# Shaping a nanobody against a 23S rRNA methyltransferase

A valine on a beta strand of the Lactobacillales 23S rRNA methyltransferase offers a binder both a hydrophobic side chain to lean on and a backbone to pair with. The starting nanobody uses both, approaching with its CDR2 and CDR3 loops. Every structure and change in binding described here is a computational prediction, not an experimental observation.

Target sequence: MKNWLKEGIQPTVVLVDPPRKGLTESFIKASSQTGADRIAYISCNVATMARDIKLYQELGYELQKVQPVDLFPQIHHVECVALLVRAD

Starting nanobody: QVQLQESGGGLVQPGGSLRLSCAASGFTVRDYLMGWFRQAPGKEREFVAASISSLGLTNYADSVKGRFTISTDNAKNTVYLQMNSLNSGDTAVYYCAAQKGGYDFRNFEPYADYWGQGTQVTVSS

The predicted pose of the binder on its target:
Amino acid sequence: MKNWLKEGIQPTVVLVDPPRKGLTESFIKASSQTGADRIAYISCNVATMARDIKLYQELGYELQKVQPVDLFPQIHHVECVALLVRAD
Amino acid sequence: QVQLQESGGGLVQPGGSLRLSCAASGFTVRDYLMGWFRQAPGKEREFVAASISSLGLTNYADSVKGRFTISTDNAKNTVYLQMNSLNSGDTAVYYCAAQKGGYDFRNFEPYADYWGQGTQVTVSS
Repeated sequence: MKNWLKEGIQPTVVLVDPPRKGLTESFIKASSQTGADRIAYISCNVATMARDIKLYQELGYELQKVQPVDLFPQIHHVECVALLVRAD
Repeated sequence: QVQLQESGGGLVQPGGSLRLSCAASGFTVRDYLMGWFRQAPGKEREFVAASISSLGLTNYADSVKGRFTISTDNAKNTVYLQMNSLNSGDTAVYYCAAQKGGYDFRNFEPYADYWGQGTQVTVSS
């Protein structure tokens, strides 16, 4: 992400699939600074997802839609996909 | 039979606070997209706040950020709107709404399946 900013890359969509501990604040800030129109957040941990989405909202993204996905119903694992859109 | 019942509205001075309640029956609020809307006389109904309690997610209109807080008591099957630092622009009828199924924040109002009757909030000096 930071290398993209140095090279002037401006993606339309940033897809993130963080580990259970979520994203770092520096990654969230850097991904926001790319100017991407949308962030697609794939999560395996509701608590860290909620924390990270709150910071994206503070940085100018709006929560558009959330889709829970039960990929592994036999093992207490709930996945979510959240779509965030840049507020104009 | 699904029902949403708002309460807690009233007359308040500028700078004051109120807490609205939305008691739900016929479904479990924890797993629904729950929200608050408001309509001032002569104006279109506007979004105020929404939450998905099971995911810990909230969203607020810009005009109320930092002043209003949406919350849920799952044991009472009730959604709250804590309104602080009220001003005359907050005068409106406040409605509770629920969206069954998907969690579409952008299209919440047109996809809302259930609406309460509303509770009047009046901010006056």

Numbering runs sequentially along each chain, not by an antibody scheme, and that valine is target V66. Initially, binder L55 and L57 cover a hydrophobic patch where a target helix meets the strands, while binder T58 and N59 hydrogen bond to target Q57. Binder Y103, F105 and R106 pair their backbones with the strand carrying target Q64 and V66. Each variant is made from, and compared with, the best design so far, called the template.

1. Problem: What does Y111L, a swap of tyrosine for leucine in CDR3, do? Solution: It outperforms the starting design in silico. Neither side chain keeps a lasting contact with the target, although elsewhere binder I52 now rests against target V66. An indirect effect on the loops is possible, but the contacts do not establish one. Y111L is carried forward.

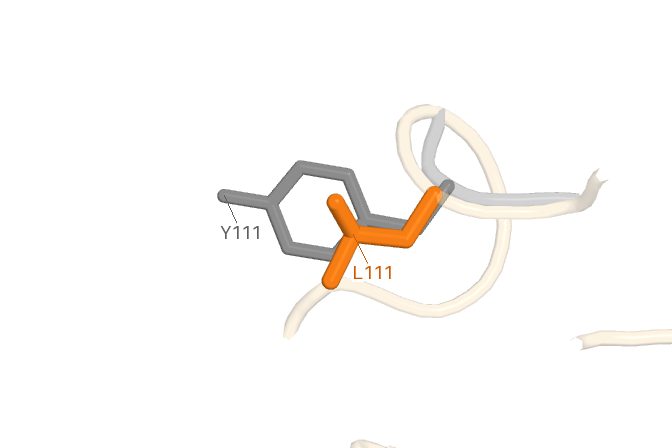
Y111L, with no target residue near enough to draw; close-ups show the old side chain in gray, the new one in orange and any target residues in blue. Each close-up shows one of several predicted models, with close polar atoms joined by dashes; a bond that most other predictions lack is treated as absent in the text.

2. Problem: How does L57M, which puts methionine in CDR2, fare? Solution: This variant comes out behind in the prediction. The binder's leucine nestles among target A50 and I53 on the helix and L63 and V66 on the strand. Methionine keeps those partners and also reaches target M49, so lost contact is not the explanation. Its flexible chain may cost more to hold still than the branched leucine. The template keeps L57.

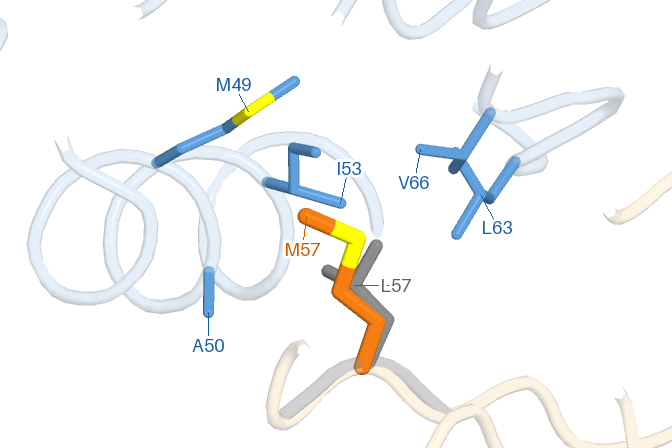
L57M among target M49, A50, I53, L63 and V66.

3. Problem: What happens when D104E lengthens an acidic side chain in CDR3? Solution: Predicted binding is about the same. Binder D104 lies against target K65, and glutamate keeps that contact while adding a salt bridge. Binder R106 also picks up target V85, but binder I52 loses target V66 and binder L57 loses target L63. These gains and losses may cancel, and a salt bridge often earns little where water competes for the charges. D104 stays.

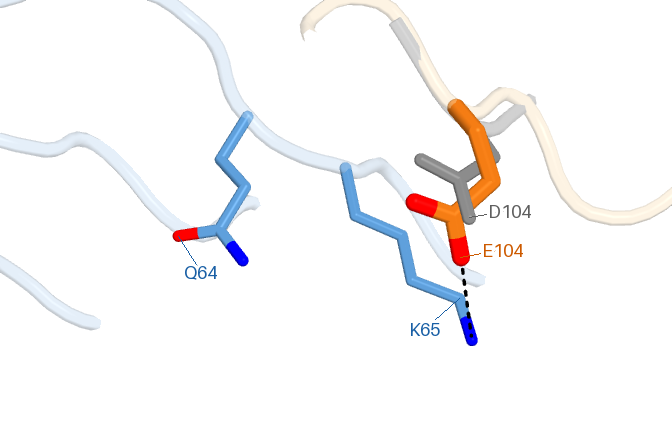
D104E beside target Q64 and K65.

4. Problem: Does removing a CDR2 side chain with S54G change anything? Solution: The model puts this variant roughly level with the template. Serine only grazes target V46, and glycine does likewise. The serine hydroxyl seems to contribute little to the interface, and the substitution is not adopted.

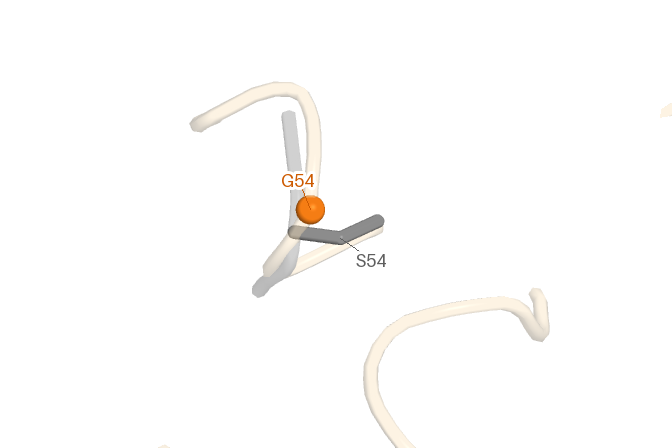
S54G, with no target residue close enough to be shown.

5. Problem: What follows from I52D, which trades isoleucine for aspartate in CDR2? Solution: The variant is far less likely to bind, by the model. In the template, binder I52 presses against the side chain of target V66. With aspartate, the nanobody cannot be placed reliably, so its new contacts are unknown. A likely cause is the cost of stripping water from a charge next to a hydrophobic surface that offers nothing in return. I52 is retained.

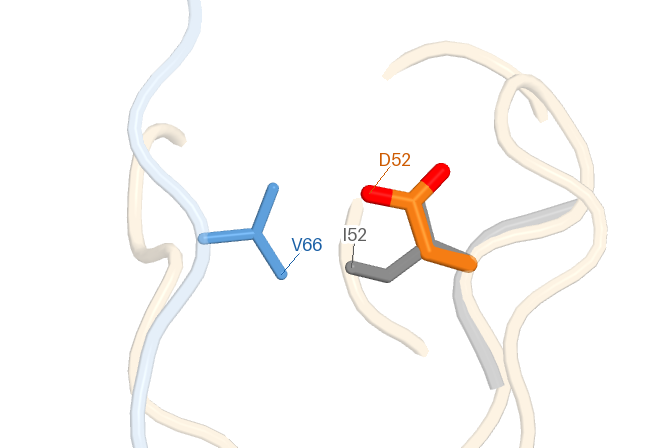
I52D laid onto the template's pose, next to target V66.

6. Problem: How does the design respond to Y103Q in CDR3? Solution: This substitution is predicted to diminish binding greatly. Binder Y103 forms a backbone hydrogen bond with target V66 and lies against V66 and P68, whereas the variant yields no trustworthy arrangement of the complex. Glutamine has the same backbone groups, which points to the missing ring as the cause. A broad aromatic face suits valine and proline better than a flexible amide does. The template is unchanged.

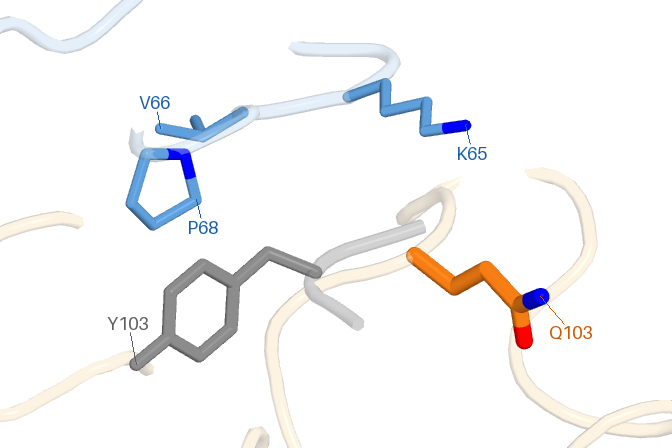
Y103Q superimposed on the template's pose, with target K65, V66 and P68.

7. Problem: What is the effect of F105A, further along CDR3? Solution: It underperforms by a wide margin in silico. Binder F105 sits against target L63 and Q64, and its backbone hydrogen bonds to that of Q64. With only a methyl group left, the model finds no dependable way to dock the nanobody. The phenyl ring plausibly supplies hydrophobic packing that also steadies the backbone pairing. F105 stays in place.

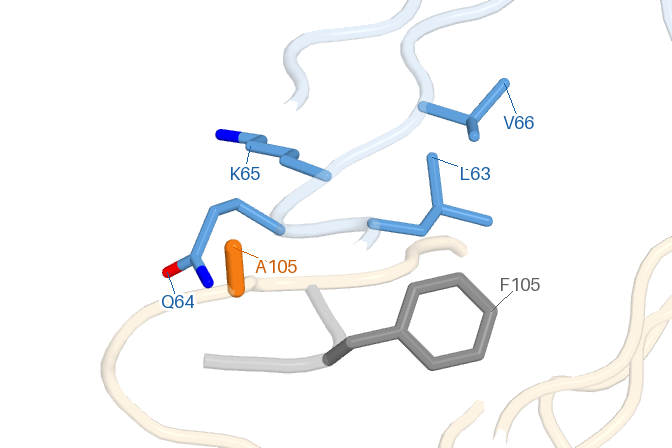
F105A overlaid on the template's pose, alongside target L63, Q64, K65 and V66.

8. Problem: Where does L55Y, an aromatic substitution in CDR2, leave the design? Solution: The variant comes out ahead in the prediction. Leucine contacts target V46 and C80, while tyrosine contacts target V46, M49 and V66. The larger, flatter side chain appears to span the hydrophobic surface between helix and strand more fully, and methionine is a common partner for aromatic rings. L55Y joins Y111L in the template.

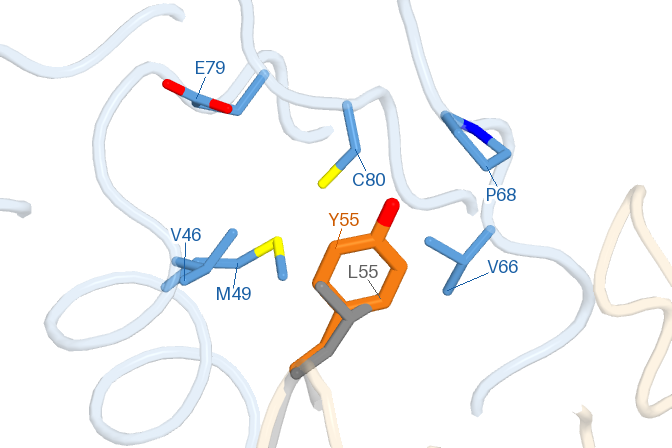
L55Y with target V46, M49, V66, P68, E79 and C80.

9. Problem: What does G56A, which adds a methyl group to CDR2, do? Solution: Computed binding hardly moves. Glycine and alanine both just brush target A50 on the helix. There seems to be room for the methyl group, but little for it to gain. The template keeps G56.

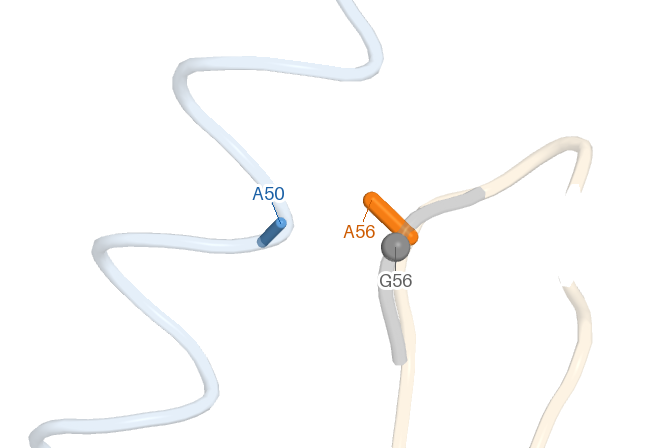
G56A near target A50.

10. Problem: Does it matter if T58V replaces a CDR2 hydroxyl with a methyl group? Solution: The variant roughly ties with the template in silico. Binder T58 hydrogen bonds to target Q57 through its backbone, and the similarly shaped valine preserves that bond. The contact does not use the hydroxyl, which probably explains the tolerance. T58 remains.

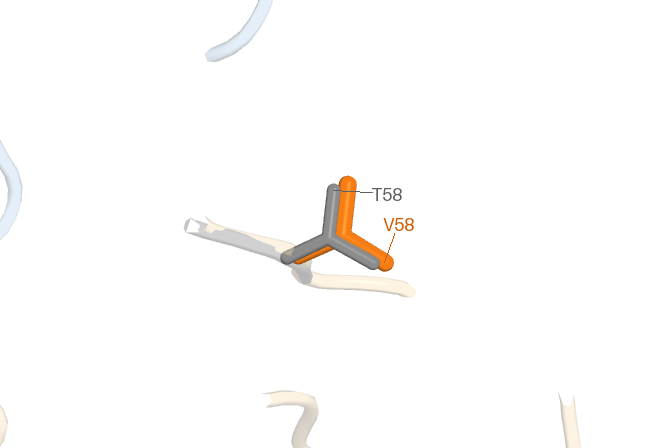
T58V, with no target residue within drawing range.

11. Problem: How do Y55V and T58W perform together in CDR2? Solution: The pair falls far behind in the prediction. Where binder Y55 fits against target V46, M49 and V66, valine only skims V46, M49 and A50. Binder W58 keeps the backbone bond to target Q57 and leans on target K54. Elsewhere, the backbone of binder G56 bonds to target K54, binder N59 bonds to the backbone of target L63, and binder D104 meets target K65. Lost hydrophobic packing at position 55 may outweigh these additions, but neither substitution is tested alone, so the tryptophan could share the blame. Neither is kept.

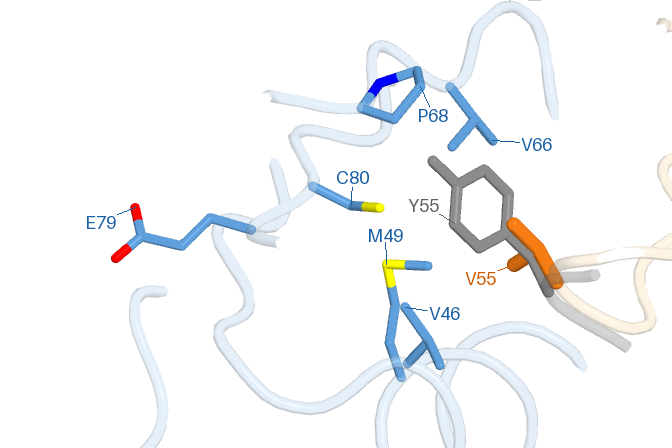
Y55V with target V46, M49, V66, P68, E79 and C80.

12. Problem: What comes of reversing a CDR3 charge with R106E? Solution: By the model, the nanobody becomes less likely to bind. Both residues rest on target Q64 and pair with its backbone, and glutamate even adds a hydrogen bond to it. The direct contacts therefore do not explain the decline. Longer-range electrostatics or a change in the loop's preferred shape could be responsible. R106 is retained.

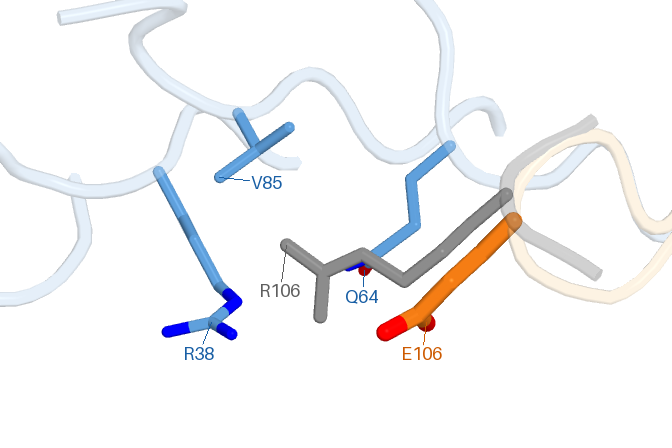
R106E with target R38, Q64 and V85.

13. Problem: How does N59T, asparagine to threonine in CDR2, compare with the template? Solution: It is predicted to boost binding. Binder N59 hydrogen bonds to target Q57 in the starting design, but in the current template it makes only glancing contact with target Q57 and L63. Threonine merely grazes Q57, so no new interaction accounts for the gain. N59T enters the template.

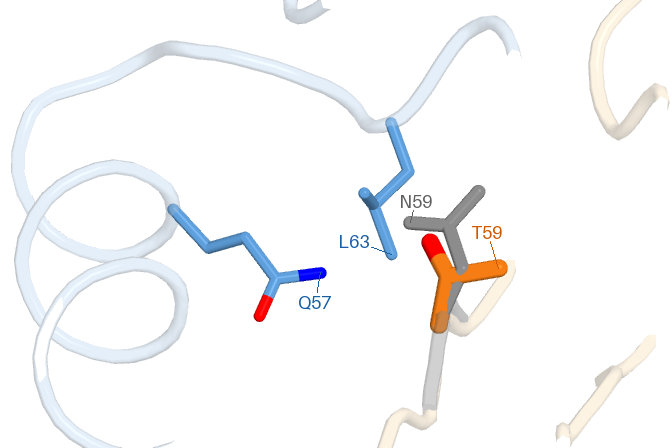
N59T near target Q57 and L63.

14. Problem: What happens when G56D brings aspartate into CDR2? Solution: This variant underperforms the template in silico. Glycine scarcely reaches target A50, while aspartate sits right against it. Since alanine is tolerated here, the loss of glycine's flexibility is an unlikely cause. More plausibly, a larger, charged group is a poor neighbor for the target's nonpolar methyl group. G56 stays.

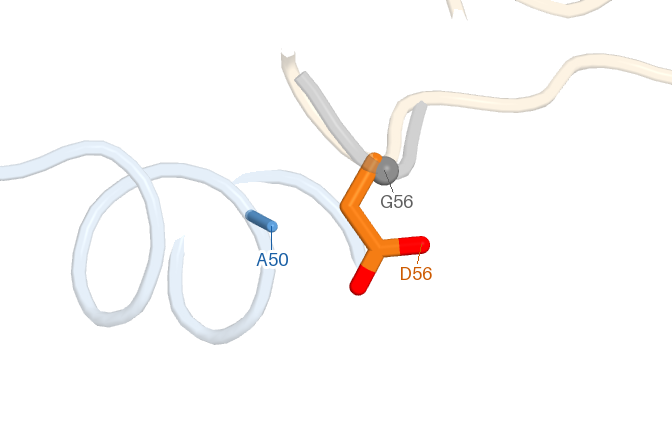
G56D beside target A50.

15. Problem: What does Y103F, which takes the hydroxyl off a CDR3 ring, change? Solution: The substitution is predicted to diminish binding. Phenylalanine keeps the backbone bond to target V66 and the packing against V66 and P68, leaving no obvious reason for the drop. Set beside the much larger loss with glutamine, this suggests that the ring does much of the work while the hydroxyl adds something the contacts do not reveal. The template keeps Y103.

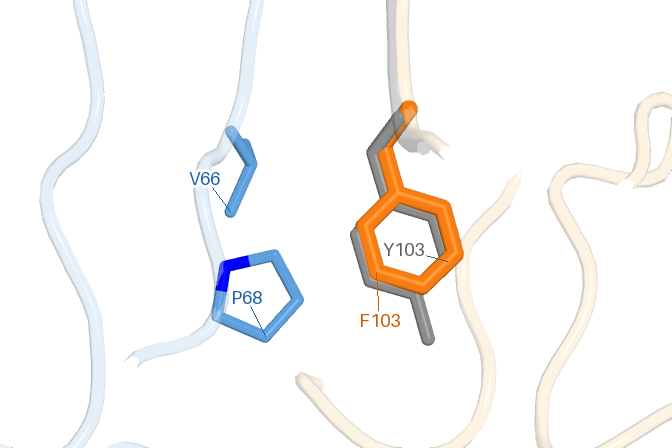
Y103F against target V66 and P68.

16. Problem: What results from combining S54L and T59S in CDR2? Solution: Together they outperform the template in silico. Binder position 54 still only skims target V46, and position 59 still only skims target Q57. The contacts offer no explanation, and because the substitutions arrive together, neither can take the credit alone. Both are carried forward.

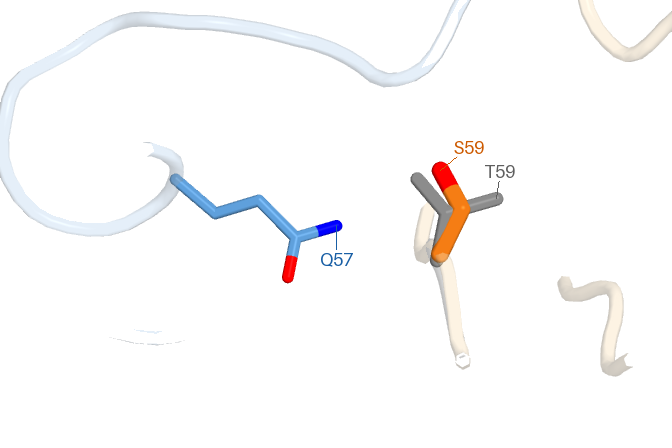
T59S near target Q57.

That last variant is the best design overall, and it comes out far ahead of the starting nanobody in the prediction, with a confidently modelled interface. It differs from the start by S54L, L55Y, N59S and Y111L.

Final nanobody: QVQLQESGGGLVQPGGSLRLSCAASGFTVRDYLMGWFRQAPGKEREFVAASISLYGLTSYADSVKGRFTISTDNAKNTVYLQMNSLNSGDTAVYYCAAQKGGYDFRNFEPLADYWGQGTQVTVSS

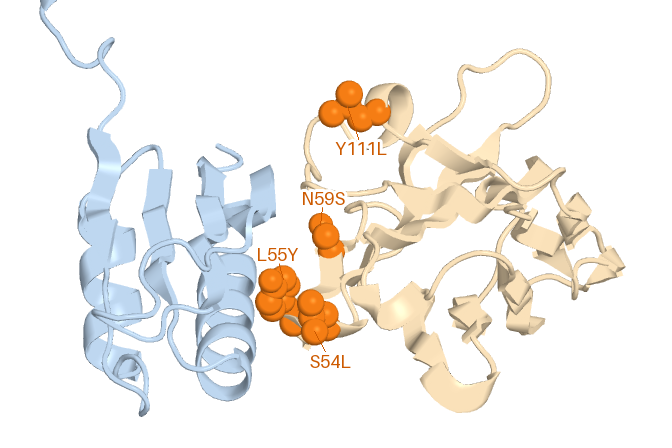
The final complex, with the target in pale blue, the binder in pale orange and the side chains that differ from the start as orange spheres.

The predictions favor a binder that covers the hydrophobic patch between the target's helix and strands. In CDR2, that means a nonpolar I52 against target V66, an aromatic Y55 across target V46, M49, V66 and C80, and leucine in preference to methionine at position 57, against target M49, A50, I53 and L63. Binder position 58 holds target Q57 through its backbone and accepts threonine or valine.

In CDR3, the model favors backbone pairing with target Q64 and V66, supported by tyrosine at 103 over target V66 and P68, phenylalanine at 105 over target L63 and Q64, and arginine in preference to glutamate at 106. It also prefers binder L111, and L54 together with S59, although these make little or no contact.

The changes to avoid, according to the predictions, are negative charges at binder positions 52, 56 and 106, and the loss of the rings at 103, 105 and probably 55. Extra hydrogen bonds or salt bridges bring no reliable computed gain, so the priority is well-fitted hydrophobic and aromatic side chains around target V66, with the backbone pairing intact.